The starting design is a nanobody that sits against a mostly helical face of bS16, a small ribosomal subunit protein from Enterobacterales.

Target sequence: MVRIRLALYGTKKRPFYKMVVADSRFSRDGRFIEKLGHFNPVSKCQNSTLKLNLNRIEYWQGKGAQISKRSQKLIKLFNKKEDTV

Starting nanobody: EVQLVESGGGVVQPGGSLRLSCVASRIKFEKISMAWYRQTPGNQRDWLATIFRSGSRDYADSVKGRFTVSRDNAKNTVYLQMNSLRPEDTALYYCRDLLYLYWGQGTLVTVSS

This is the structural model for those sequences.
Amino acid sequence: MVRIRLALYGTKKRPFYKMVVADSRFSRDGRFIEKLGHFNPVSKCQNSTLKLNLNRIEYWQGKGAQISKRSQKLIKLFNKKEDTV
Amino acid sequence: EVQLVESGGGVVQPGGSLRLSCVASRIKFEKISMAWYRQTPGNQRDWLATIFRSGSRDYADSVKGRFTVSRDNAKNTVYLQMNSLRPEDTALYYCRDLLYLYWGQGTLVTVSS
Repeated sequence: MVRIRLALYGTKKRPFYKMVVADSRFSRDGRFIEKLGHFNPVSKCQNSTLKLNLNRIEYWQGKGAQISKRSQKLIKLFNKKEDTV
Repeated sequence: EVQLVESGGGVVQPGGSLRLSCVASRIKFEKISMAWYRQTPGNQRDWLATIFRSGSRDYADSVKGRFTVSRDNAKNTVYLQMNSLRPEDTALYYCRDLLYLYWGQGTLVTVSS
């Protein structure tokens, strides 16, 4: 079973997250199948704060991948900004 | 707000068929991939089938060959044709949009003798 989730890439004081699809049996911050985007909460540039590949996210969701609650919030936020622009 | 409304659920005997509908409003439906899920009490929602905005379809192994997903973009509707129903198909059935991640309220399907 595969899951779309966030993986920590940076440090606690300067976190940088990858949104990834991974087997649910893998470690949260370990091995993954594909990178779907990134989230840098400390970025000053809004276009670089959250970047998602919506086509790949849609693909994996369409294959039945579960989505973590944090990932769902980011996907909804990203789609909200895209609709506004 | 995006709103998804499922319908077509009911009581059916094993081996029977039902067609579920999900009508979407306030979205650009033709640009959105849609999926069907089901849920039994105490369990997570299980993915069943997807119809992508391209028209491509995919199915969970548990329903492949028995269920068919389709869409009518003119009516903003996605369908789930369920054939050869079994008692284990008894569940609350949900549709979901795969872009904004809204859920419908669900429609109940009961398969019993």

Numbering runs sequentially along each chain and follows no antibody scheme. All structures, and the effect of every edit on binding, are computed rather than measured.

The nanobody's CDR1 meets target E58 through S33. In CDR2, R53 bonds to target N55 and E58, T50 and F52 cover target G62, and D58 pairs with target K63. CDR3 reaches target Q61, I67 and the stretch from Q72 to D83. From the framework, W47 lies over target G62 to G64, and Q44 hydrogen-bonds to target Q66.

## Candidate 1: L101→Y

Built from the starting design, the CDR3 variant L101→Y is predicted to be the weaker binder. Leucine nestles among target I67, Q72, I75 and K76. Tyrosine keeps these neighbours and hydrogen-bonds to target Q61, while binder R96 switches from target Q72 to Q61. The larger, more polar ring may suit this partly hydrophobic patch less well. Leucine stays.

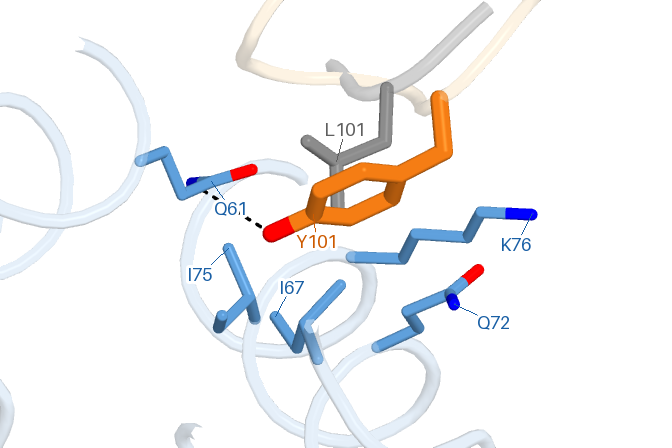
L101→Y beside target Q61, I67, Q72, I75 and K76, with the old side chain gray, the new one orange and target residues blue. The close-ups each come from a single predicted structure, whose polar contacts are dashed; the text counts only contacts that most of the models share.

## Candidate 2: S33→Y

For S33→Y in CDR1, the computed verdict is strongly detrimental. Serine fits against target E58, bonding through both backbone and hydroxyl. With tyrosine, the nanobody cannot be placed reliably, plausibly because the ring has no room. The edit is dropped.

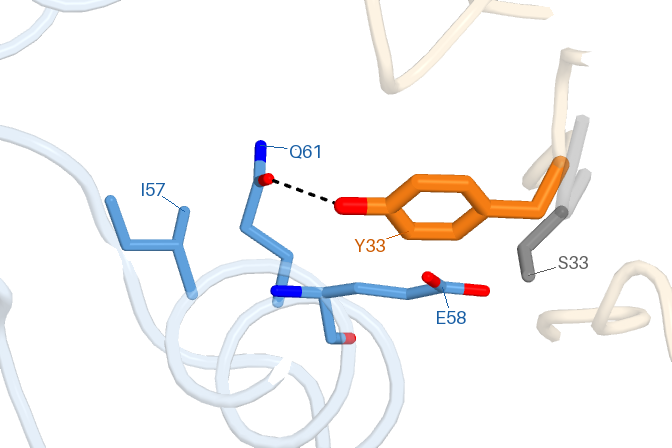
S33→Y with target I57, E58 and Q61.

## Candidate 3: D58→S

With D58→S in CDR2, the nanobody is expected to bind better. Aspartate forms a salt bridge with target K63, whereas serine only grazes target G62 and K63. The contacts do not explain the gain, though the carboxylate may cost more to desolvate than the bridge repays. This becomes the current lead.

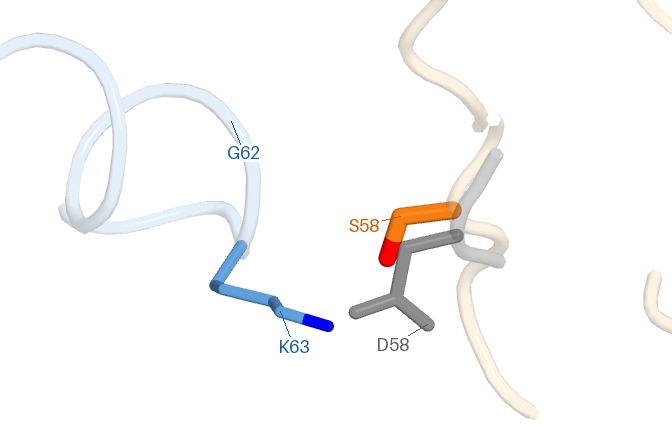
D58→S with target G62 and K63.

## Candidate 4: L99→R

Adding L99→R to the current lead's CDR3 gives the stronger predicted binder. The backbone hydrogen bond to target N79 survives, but the side chain now rests on target L54 instead of N79, and binder L101 loses touch with target K76. Arginine's reach may help, as may its positive charge near target E58. The edit is carried forward.

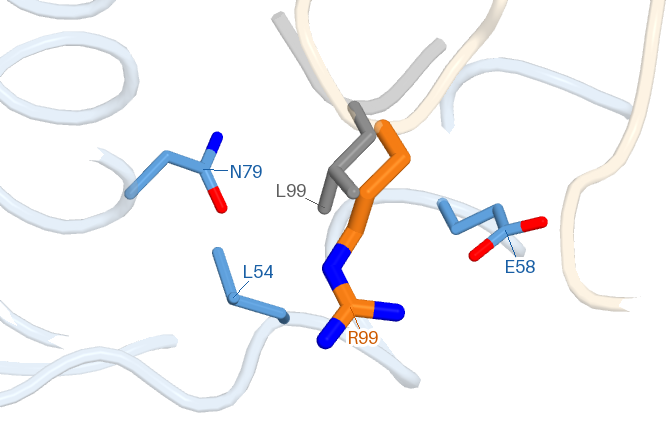
L99→R with target L54, E58 and N79.

## Candidate 5: I32→V

The modelled effect of I32→V in CDR1 is inconsequential. Either side chain merely brushes target E58, so the missing carbon probably matters little. Binder Q44 loses its bond to target Q66 at no evident cost. The current lead stands.

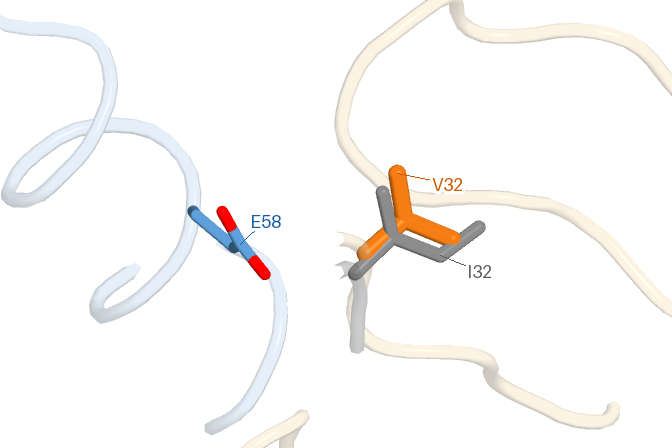
I32→V with target E58.

## Candidate 6: Y100→F

The CDR3 variant Y100→F is expected to bind about equally well. Both rings lean on target N79, suggesting that the hydroxyl is dispensable. Binder Q44 and L101 let go of target Q66 and I67, respectively. Tyrosine is retained.

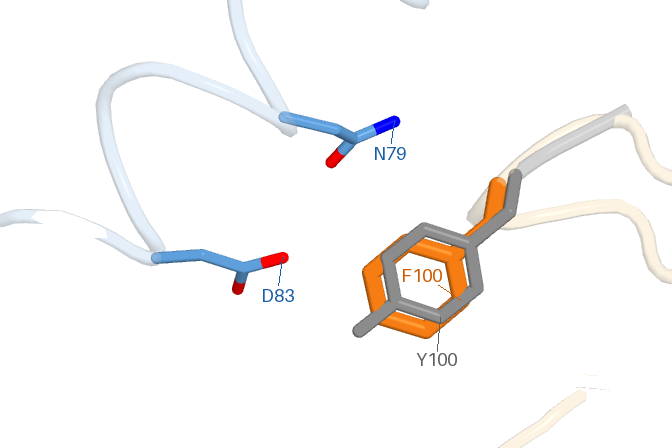
Y100→F with target N79 and D83.

## Candidate 7: E30→S, R53→S, S56→E, S58→N

Combining E30→S in CDR1 with R53→S, S56→E and S58→N in CDR2 makes predicted binding neither stronger nor weaker. Position 30 stays off the interface. Binder E56 gains a salt bridge to target K63, and N58 bonds to the backbone of target G62. R53's links to target N55 and E58 pass to binder R99, while framework Q44 and W47 release target Q66 and G62. Gains and losses may cancel, and none of the edits is kept.

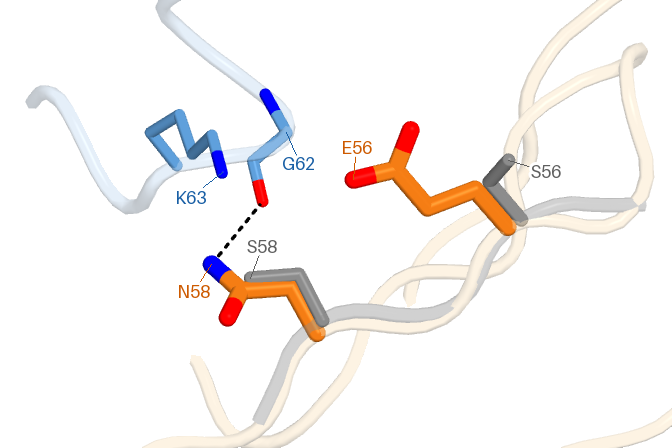
S58→N and S56→E with target G62 and K63.

## Candidate 8: R53→Y

For R53→Y, the computed verdict is neutral. Tyrosine only skims target E58, giving up arginine's salt bridge there and its hydrogen bond to target N55. Binder R99 again takes over both, which probably cushions the loss. Binder Q44 releases target Q66, and the current lead is unchanged.

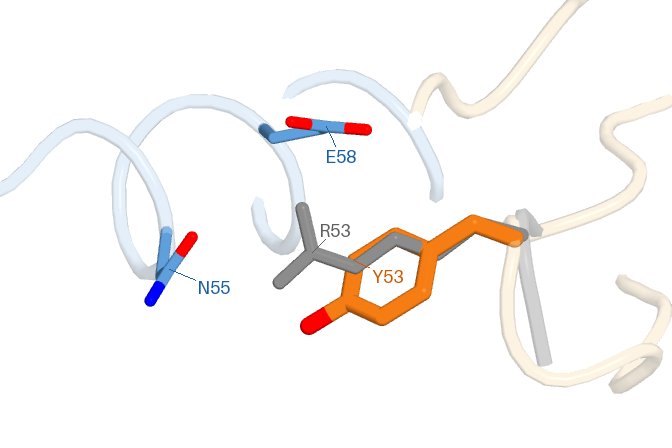
R53→Y with target N55 and E58.

## Candidate 9: F52→G, R53→H, R99→F, L101→F

With F52→G and R53→H in CDR2, plus R99→F and L101→F in CDR3, the nanobody is expected to bind far worse. No dependable arrangement emerges. The edits strip the ring from target G62, remove both arginines able to pair with target E58, and add bulk near target I67 and I75. Any of these could be responsible, and all are discarded.

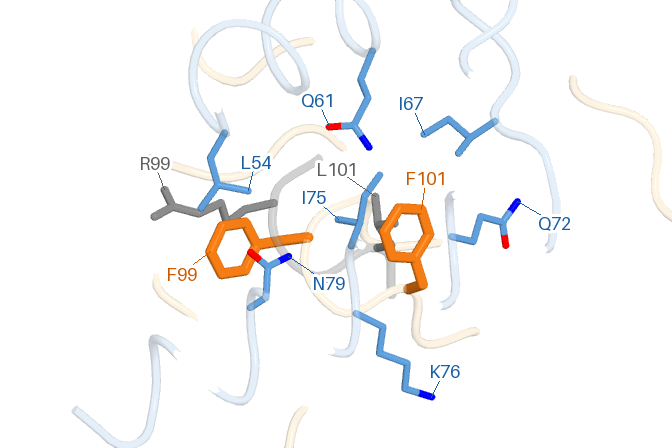
L101→F and R99→F with target L54, Q61, I67, Q72, I75, K76 and N79.

## Candidate 10: R53→N

Made from the current lead, the R53→N variant matches it in predicted strength. The short, neutral asparagine hardly reaches target E58, and binder R99 once more picks up target N55 and E58. Binder Q44's bond to target Q66 lapses again. R53 looks replaceable when R99 is present, but the edit is not adopted.

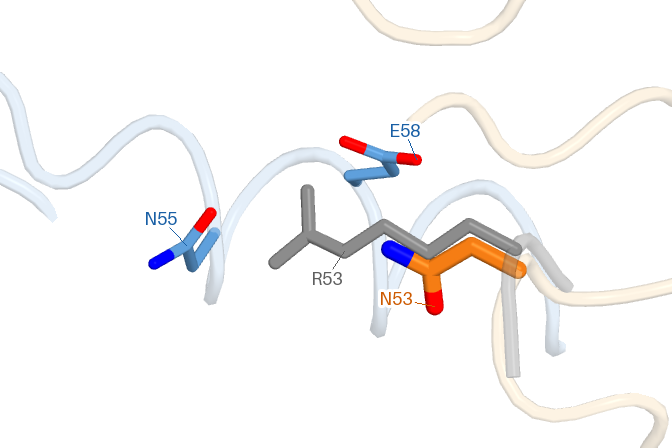
R53→N with target N55 and E58.

## Candidate 11: T50→M, L98→M, R99→Y, L101→K

The modelled effect of T50→M in CDR2 with L98→M, R99→Y and L101→K in CDR3 is severely detrimental. In the current lead, T50 bonds to target G62, L98 to target Q61 and R99 to target N79. The variant's placement is too uncertain to read. Lysine beside hydrophobic target I67 and I75 is one suspect, but no edit is isolated, and none is kept.

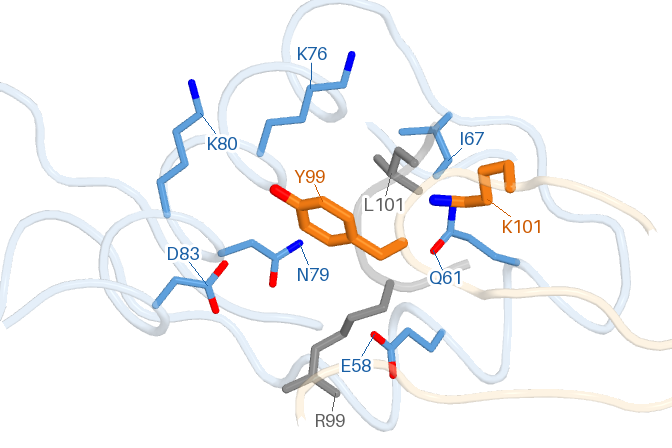
R99→Y and L101→K with target E58, Q61, I67, K76, N79, K80 and D83.

## Candidate 12: Y100→K

The Y100→K variant is expected to bind worse. Lysine still lies against target N79 and adds a salt bridge to target D83. Since phenylalanine is tolerated here, a flat ring probably offers more than a flexible chain with a charge pair. Tyrosine remains.

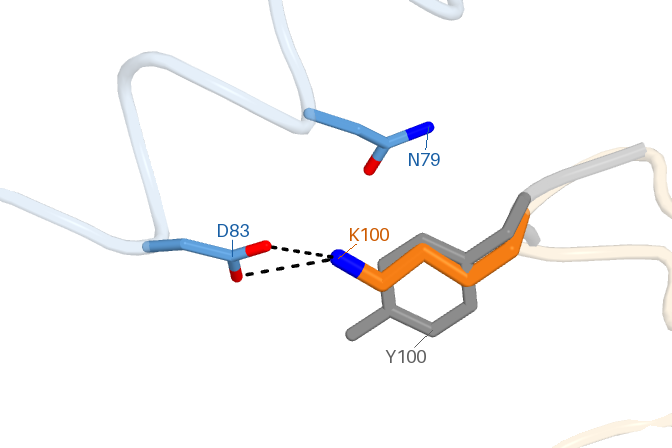
Y100→K with target N79 and D83.

## Candidate 13: S33→T

Putting S33→T into the current lead leaves predicted binding neither stronger nor weaker. Threonine reproduces serine's hydrogen bonds and close fit with target E58, so there appears to be room for an extra methyl group. The edit is not carried forward.

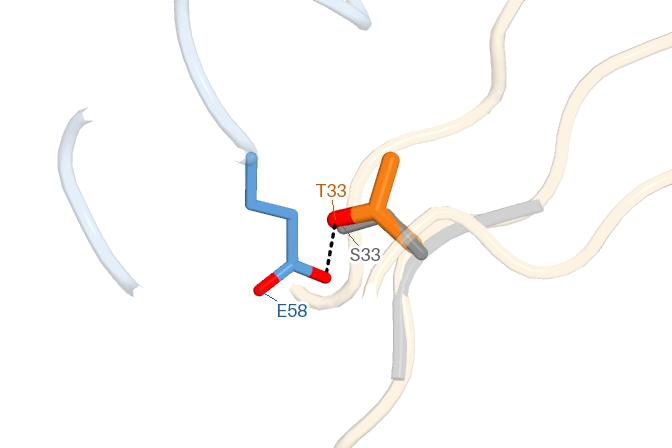
S33→T with target E58.

## Candidate 14: R99→S

For R99→S, the computed verdict is detrimental. Serine preserves the backbone bond to target N79 but no longer reaches target L54, and binder F52 settles against target E58. As both serine and leucine fare worse, arginine's side chain seems to contribute beyond that backbone bond. It stays.

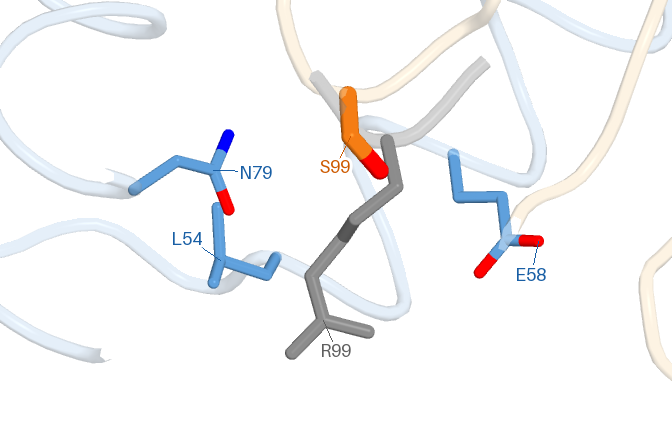
R99→S with target L54, E58 and N79.

## Candidate 15: I32→V, S33→A, R53→S, R57→I

With I32→V and S33→A in CDR1, plus R53→S and R57→I in CDR2, the nanobody is expected to bind better. A33 lacks the hydroxyl bond to target E58 but keeps the backbone bond and snug fit. V32 still only brushes that glutamate, S53 gives up target N55 and E58, and position 57 makes no lasting contact either way.

Elsewhere, binder S58 gains a hydrogen bond to target K63, while Q44, W47 and L101 release target Q66, G62 and I67, respectively. Shedding two arginines may ease repulsion from this basic target, though no single edit can take the credit. All four enter the current lead.

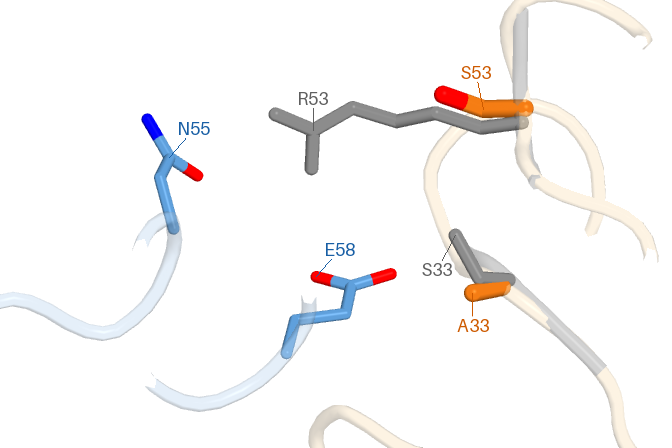
S33→A and R53→S with target N55 and E58.

## Candidate 16: T50→G

Built from the new current lead, the T50→G variant is its equal in predicted strength. Glycine loses threonine's hydrogen bond to the backbone of target G62 and scarcely meets that residue. Binder W47 closes onto target G62 and F52 onto target K63, perhaps compensating. Threonine is retained.

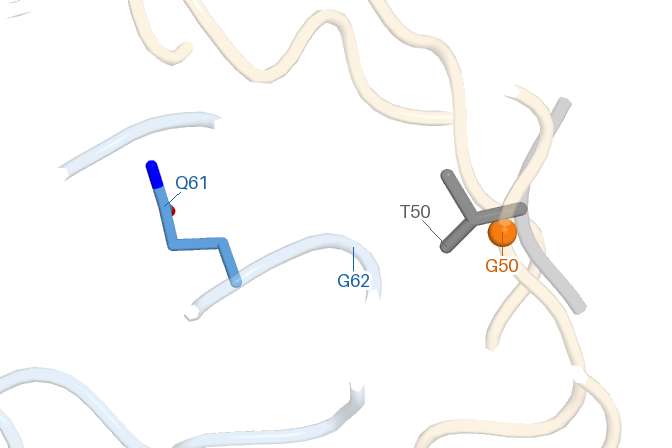
T50→G with target Q61 and G62.

## Candidate 17: A33→N

The modelled effect of A33→N is detrimental. Asparagine hydrogen-bonds to target E58 but loses alanine's backbone bond and close fit, while binder L98 comes against that glutamate. The larger side chain probably pushes CDR1 out of position, consistent with the tyrosine result. Alanine stays.

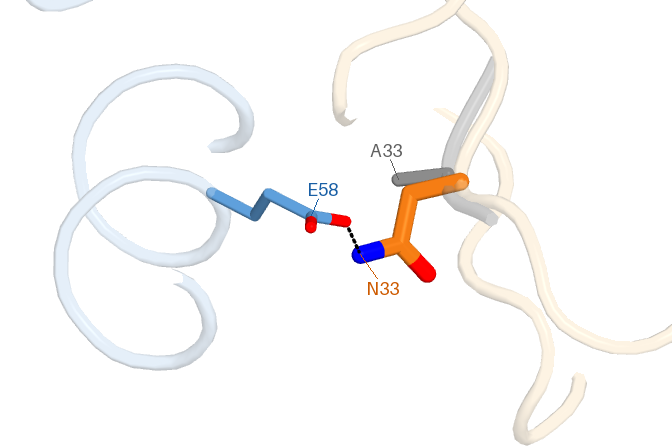
A33→N with target E58.

## The resulting design

Candidate 15 is the best overall and is predicted to bind far better than the starting design. It carries I32→V, S33→A, R53→S, R57→I, D58→S and L99→R.

Final nanobody: EVQLVESGGGVVQPGGSLRLSCVASRIKFEKVAMAWYRQTPGNQRDWLATIFSSGSISYADSVKGRFTVSRDNAKNTVYLQMNSLRPEDTALYYCRDLRYLYWGQGTLVTVSS

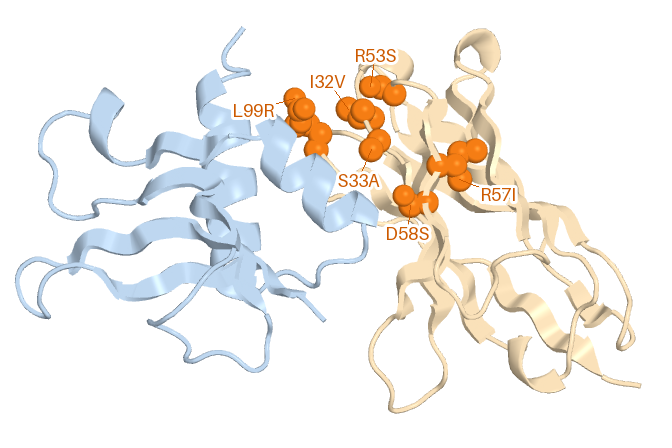
The final complex, with the target pale blue, the binder pale orange and side chains that differ from the start as orange spheres.

## What this target wants

The predictions favor a small residue at binder position 33, such as alanine, serine or threonine, that lets the backbone bond to target E58. At 99 they favor arginine, which in the final design lies on target L54, bonds to N55 and N79, and pairs with E58. Binder position 100 suits an aromatic ring against target N79, and 101 suits leucine against target Q72 and I75. At binder position 58, serine is preferred to aspartate beside target K63.

Binder W47 and F52 cover the target around G62, while R96 and L98 hold target Q72 and Q61, though none of these is edited alone. Binder T50 can shrink to glycine, and position 53 is permissive when R99 is present.

The predictions argue against asparagine or tyrosine at binder position 33, serine at 99, lysine at 100 and tyrosine at 101. On this surface, an added hydrogen bond or salt bridge appears to count for less than a side chain that fits.